The site on this DUF3284 domain-containing protein from Lactobacillaceae posed a mixed chemical problem. Its helices carried aromatic and aliphatic side chains among arginines and lysines, while neighbouring strands presented tyrosine hydroxyls. A binder had to cover the nonpolar surface without leaving polar groups stranded.

Target sequence: MKLILKIAVPADYFFRRIIESSLYDIEQQTGKKLNPNQLNGYTFKRKNSNGVVSRMTITAYQPNKKYAYHMHTGRNDYDVVYNIESLENETMNLTYEETIKGSSAKVNANNHVSGFLVGWFRKRRFKKMKRQMESDYNRQETSKN

Starting 73-residue minibinder: MKKKEYKIVNPEGGAIVIAVDLKNKKEKEKAKEFALNVLDQLDHSNTEFPKVDSKELKKFKKQIKKFYKELSK

Co-folded model of the target and the binder:
């Protein structure tokens, strides 16, 4: 899946929000409070909704420009890349790219059909995230003045 | 052949219908594998974005879990 969004927030605001989410997830899963500079290459285990342990590795960390990870769930391998391009007027482009590789030919064939349903749901979640982040940023900026 | 229909609702609007022939063992197992794979992909999405409201994700996952349970009877 590839998604391109224009988001009316500065790139550093968006990147900080992603990193905060990642650090929160790691603390919930491991009990460890990491600093952002410890993220690149960090690997930890997560438990999915099926009770199966998955493994996540942060594969790229470039402040305000790129955040990437790999997740292995036993069923699928996910590679996710957030590419951030700063624009004028406190605006940015997000390019979200996701590659799903199944553990077998059966899982890969299933990923075509299941990916349609998940994509239908997730595209709307991406739009909701954009609106919420813009709203949060505007509220924060209003309180400074 | 009579197929049972399951409605899956997107909390942001819209719905789809999945029809399964419950007497066809191969079709039923494919639908169960589909449901498990959907849940796997949705669990991946929990790490996508900072603090997006999870209520809609939970409702969507609950529908897929119910679908899976119905097929497992």

All structures were computed rather than measured, so every effect on binding is a prediction. Swaps always refer to the binder. Each variant was made from, and compared with, the best design so far, called the reference.

## Variant 1

With L42A and N46R, the design was predicted to bind worse. In the binder's first helix, L42 had rested against target V118 and F121, which alanine no longer reached. The new arginine only grazed target R125. Lost nonpolar contact was a plausible cause, though the swaps were not separated.

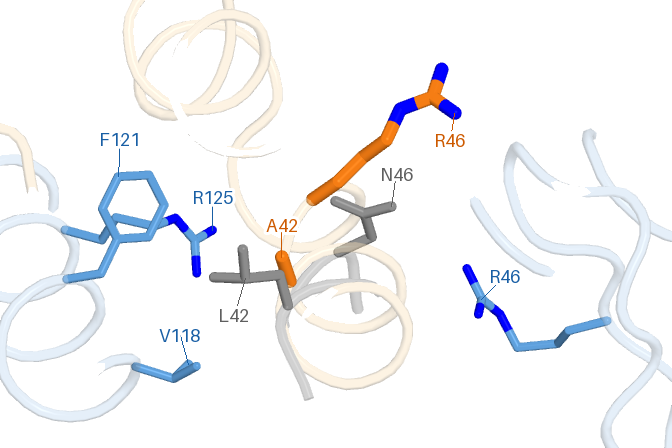
L42A and N46R near target V118, F121 and R125, with old side chains gray, new ones orange and target residues blue. These views use one predicted model apiece and draw its polar contacts as dashes; a bond that most other predictions lack is treated as absent in the text.

## Variant 2

The first-helix pair N37D and N46Y was also predicted to bind worse. Binder N37 had hydrogen-bonded to target N76, N110, N111 and S114. Aspartate, which cannot donate hydrogen bonds from its charged side chain, traded this network for a salt bridge with target R75, apparently a poor exchange. The tyrosine found no lasting partner.

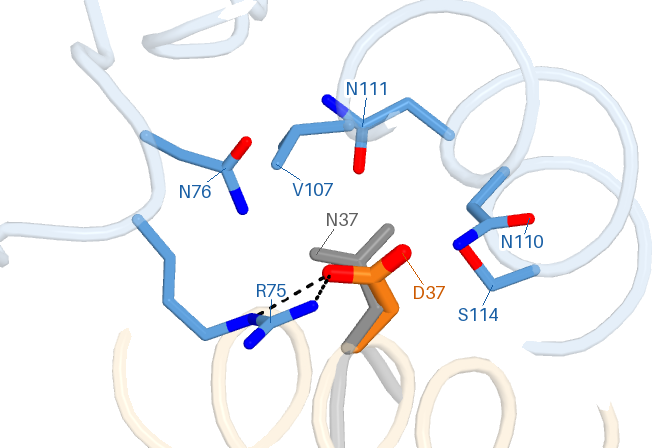
N37D with target R75, N76, N110, N111 and S114.

## Variant 3

K51W with L57Q was predicted to bind better and became the reference. In the binder's loop between its helices, K51 had scarcely met the target, whereas the broad tryptophan ring lay against target S21 and M133. In the second helix, Q57 kept leucine's contact with target F121 and added a hydrogen bond to R125. Either gain could have contributed.

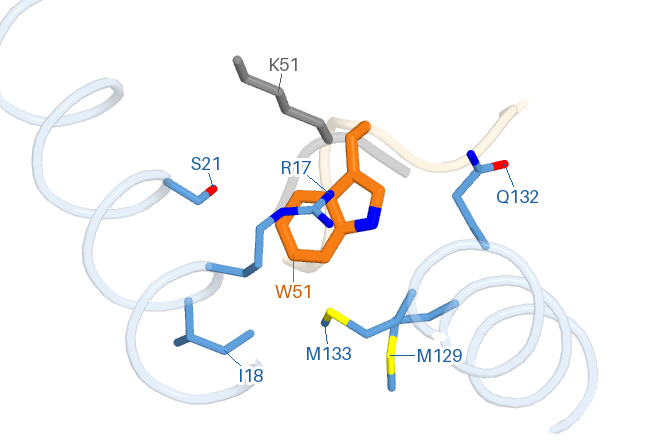
K51W with target S21, Q132 and M133.

## Variant 4

Combining L36W and W51S gave a variant predicted to bind far worse. Serine gave up the loop tryptophan's contacts with target S21 and M133. On the first helix, W36 kept leucine's contact with target R75 and also reached target V52. The result suggested that the loop ring mattered, although added bulk at position 36 might also have hurt.

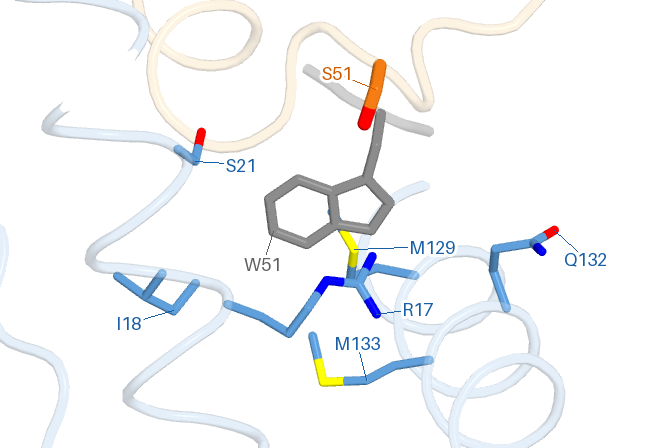
W51S with target S21, Q132 and M133.

## Variant 5

N10Y and Q57I left predicted binding about the same, and neither was kept. Tyrosine on the binder's first strand extended contact from target W120 to L117 and F121. Isoleucine still touched target F121 and R125 but lost the hydrogen bond to the latter. The changes may have offset each other, or both may have mattered little.

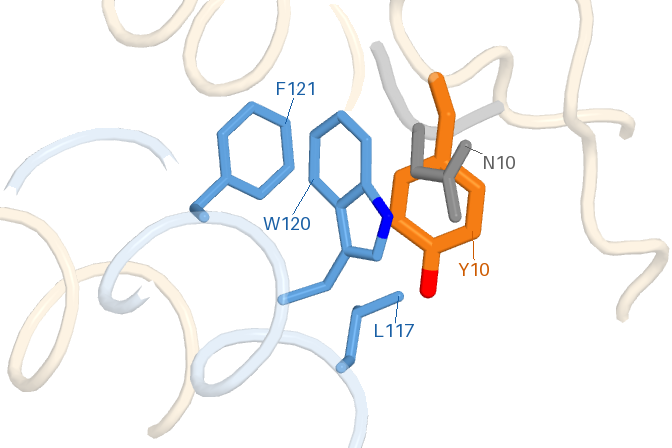
N10Y with target L117, W120 and F121.

## Variant 6

The variant carrying L36H and Q41F was predicted to bind worse. Histidine stayed against target R75, as leucine had. Midway along the first helix, phenylalanine preserved Q41's contacts with target Y78, I100 and V118 but lost its hydrogen bonds to N111 and S114. A rigid ring may have fitted this partly polar spot poorly.

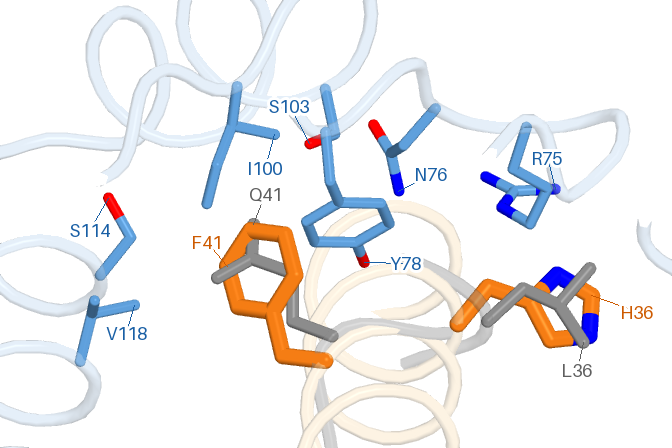
L36H and Q41F with target R75, Y78, I100, S114 and V118.

## Variant 7

Together, E12L, S45V and V52I were predicted to bind better, and all were carried forward. In the loop between the binder's strands, E12 had only brushed target R124, while leucine lay against W120, F121 and R124. V45 exchanged serine's hydrogen bond to target R122 for packing along F121, R122 and R125. I52 added R125 to its contacts with target K128 and M129, and both V45 and I52 made backbone hydrogen bonds to that arginine. Nonpolar side chains seemed to suit these rings and the hydrocarbon stems of the basic residues.

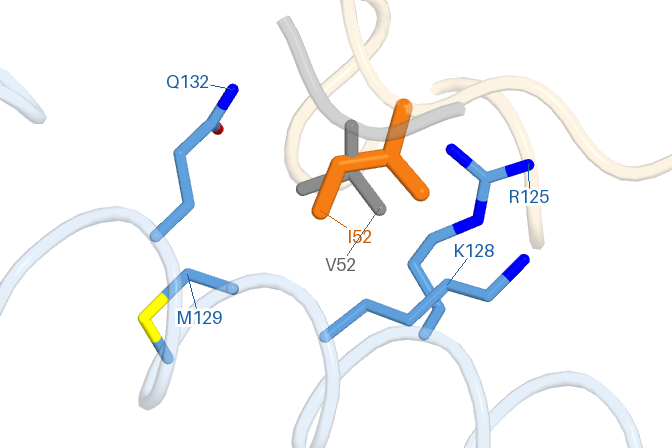
V52I with target R125, K128, M129 and Q132.

## Variant 8

Predicted binding was essentially unchanged by L36E and E48D, so the reference stood. E36 turned simple contact with target R75 into a salt bridge. In the loop, the shorter D48 kept a hydrogen bond to target Y69 and added one to Y82, but withdrew from Y96 and F126. Either acid appeared able to pair with the tyrosine hydroxyls.

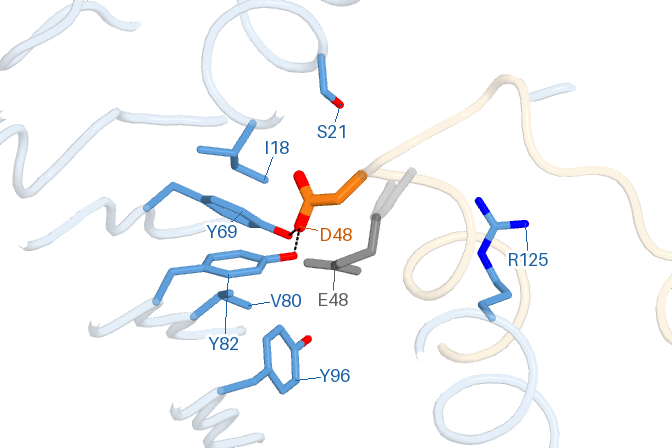
E48D with target Y69, Y82, Y96 and R125.

## Variant 9

V38I with Q41G was predicted to bind about as well as the reference and was not adopted. Isoleucine touched target S114, as valine had. Glycine lost the hydrogen bonds to target N111, S114 and G115 and most of the packing. The contacts did not explain this tolerance, which argued against blaming variant 6 on lost hydrogen bonds alone.

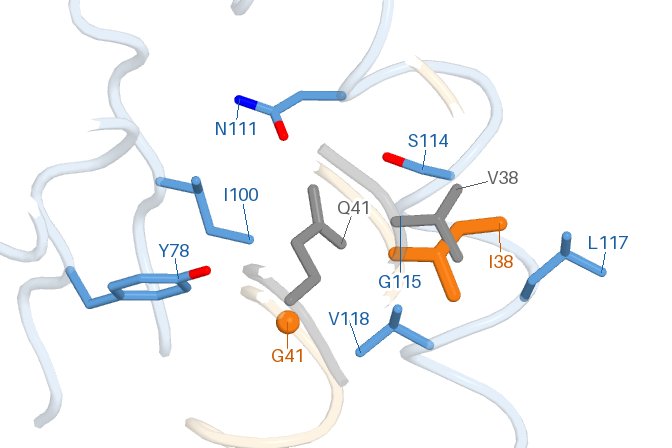
V38I and Q41G with target Y78, N111, S114, G115 and V118.

## Variant 10

V45L and I52V likewise made little difference to predicted binding and were set aside. Leucine covered the same target residues as valine, F121, R122 and R125, while the smaller residue at 52 retained K128 and M129. Both positions lost their backbone hydrogen bonds to target R125, which therefore seemed dispensable here.

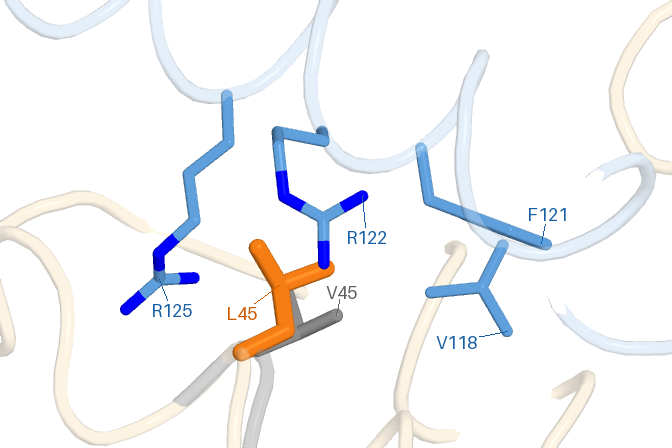
V45L with target F121, R122 and R125.

## Variant 11

The triple swap L36Y, H44R and S54F was predicted to bind worse. On the first helix, H44 had hydrogen-bonded to target Y69 and E98. Arginine formed a salt bridge with E98 but brought positive charge close to target R122. Y36 added contact with target N50, and F54 in the loop lay along target R124, R125 and K128. Charge repulsion or crowding may have outweighed the added contacts.

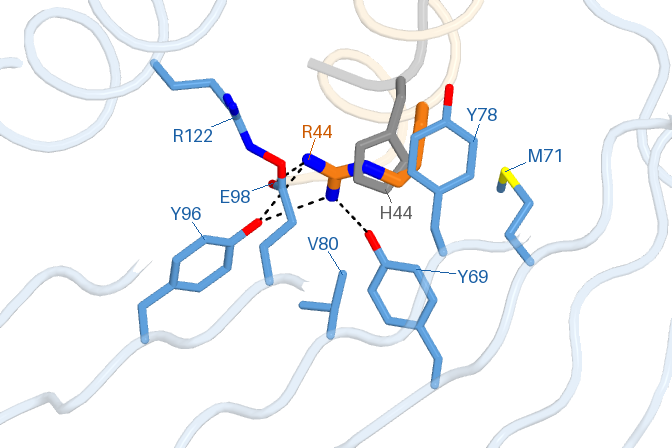
H44R with target Y69, Y78, Y96, E98 and R122.

## Variant 12

E33D and S54D yielded a new reference that was predicted to bind better. On the first helix, D33 kept the salt bridge with target R75 and gained a backbone hydrogen bond to it, plus a hydrogen bond to N110. Binder S54 had hardly touched the target, but aspartate formed a salt bridge with target R124, which binder E56 gave up. Short acids appeared to complement these basic patches, though their separate contributions were unknown.

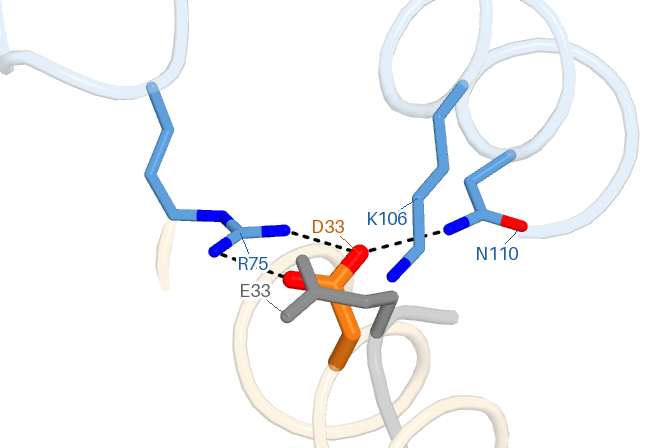
E33D with target R75, K106 and N110.

## Variant 13

With D40N, L42Q and E48M, the design was predicted to bind far worse. Binder D40 had hydrogen-bonded to target T73, N76 and Y78, whereas asparagine bonded only to N48. Polar Q42 made just glancing contact with target V118 and F121. M48 shifted toward target I18 and Y67, losing the hydrogen bonds to Y69 and Y82. Any of these disruptions could have been costly.

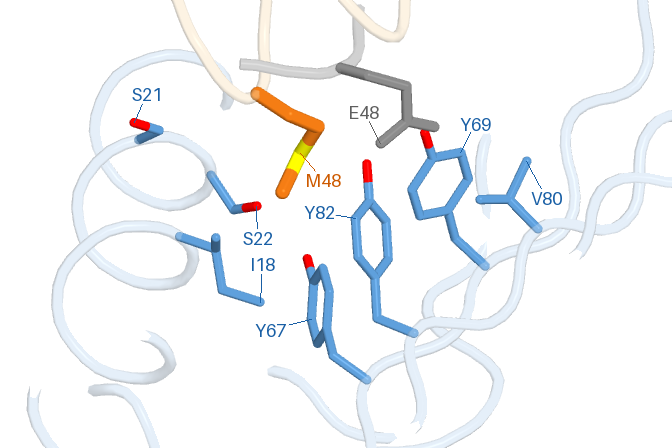
E48M with target I18, S21, Y67, Y69 and Y82.

## Variant 14

Two alanine swaps, V45A and P50A, were predicted to weaken binding. A45 kept valine's contact with target R122 and its backbone hydrogen bond to R125, and binder P50 had only skimmed the target. These contacts explained little, although removing proline may have loosened the loop.

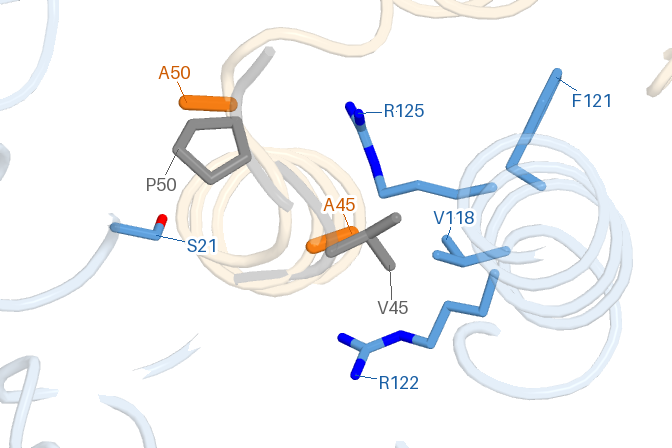
V45A and P50A with target S21, F121, R122 and R125.

## Variant 15

N37R, L42S and F49N together were predicted to bind far worse. R37 lost the hydrogen bonds to target N111 and S114 and sat near the like-charged R75. Serine gave up nearly all of L42's packing. In the loop, F49 had nestled among target F14, I18, Y82, F126 and M129, of which asparagine kept only M129. Vacating nonpolar surfaces probably compounded the polar mismatch.

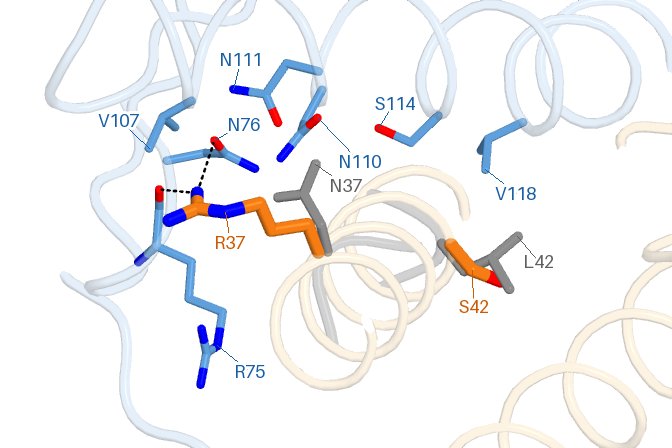
N37R and L42S with target R75, N76, N111, S114 and V118.

## Variant 16

The F34K and I52M variant was predicted to bind worse. On the first helix, F34 had covered target V113, S114 and L117, while lysine touched only N110. Methionine preserved most of isoleucine's contacts, losing target Q132. Uncovering the nonpolar patch was the likelier cause.

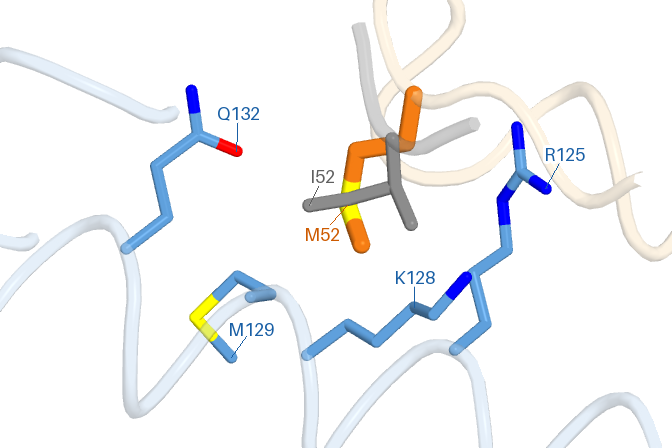
I52M with target R125, K128, M129 and Q132.

## Variant 17

For L42M with P50Q, the prediction was again worse binding. Methionine retained contact with target V118 and F121, and glutamine gained hydrogen bonds to target S21, so the direct contacts did not account for the decline. As in variant 14, the loop may have needed proline's rigidity, and flexible methionine may also have fitted less snugly than leucine.

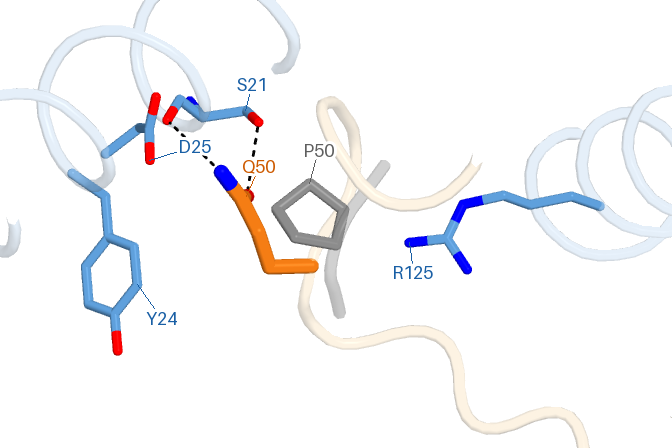
P50Q with target S21, Y24, D25 and R125.

## Variant 18

D40T and K65I produced a variant predicted to bind far worse. Threonine lost aspartate's hydrogen bonds to target T73, N76 and Y78. In the second helix, K65 had only grazed target N50, and isoleucine made no persistent contact. Together with variant 13, this pointed to the D40 carboxylate as an anchor, though it was never swapped alone.

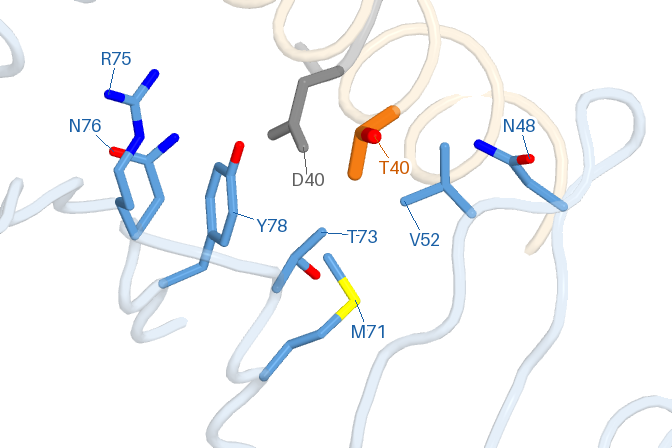
D40T with target T73, R75, N76 and Y78.

## The resulting design

Variant 12 was the best overall, combining E12L, E33D, S45V, K51W, V52I, S54D and L57Q. It was predicted to bind far better than the starting design, and its interface was modelled with confidence.

Final sequence: MKKKEYKIVNPLGGAIVIAVDLKNKKEKEKAKDFALNVLDQLDHVNTEFPWIDDKEQKKFKKQIKKFYKELSK

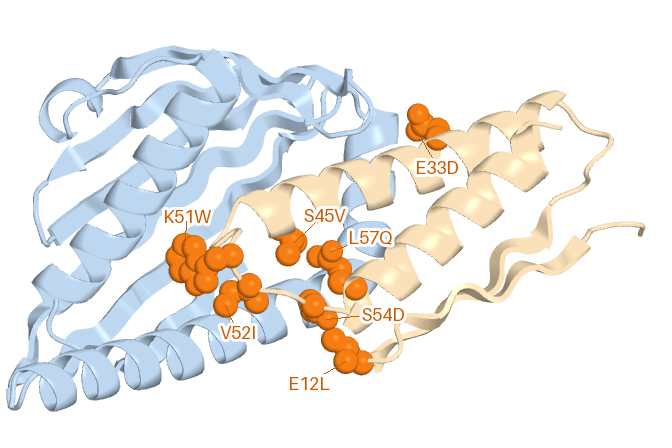
The final complex, with the target pale blue, the binder pale orange and side chains that differ from the start as orange spheres.

## What the target wanted

Because swaps always came in groups, preferences at single positions remained inferences. The predictions favored nonpolar cover along the target helix from V113 to F121, supplied by binder L12, F34 and L42. They also favored an aromatic F49 among target F14, I18 and F126, a large W51 beside target S21, and mid-sized aliphatic residues at binder positions 45 and 52. Binder P50 seemed worth keeping, perhaps for loop shape.

The favored polar contacts were specific. Binder N37 paired with target N76, N111 and S114, D40 with target T73, N76 and Y78, and H44 with target Y69 and E98. An acid at binder position 48 suited the target tyrosines, and aspartates at 33 and 54 suited target R75 and R124. Binder position 41 tolerated glycine, but its phenylalanine variant fared worse.

The predictions disfavored small or polar replacements at binder positions 34, 42, 49 and 51, removal of the D40 carboxylate, and arginine at 37 or 44, where it approached the target's own positive charges.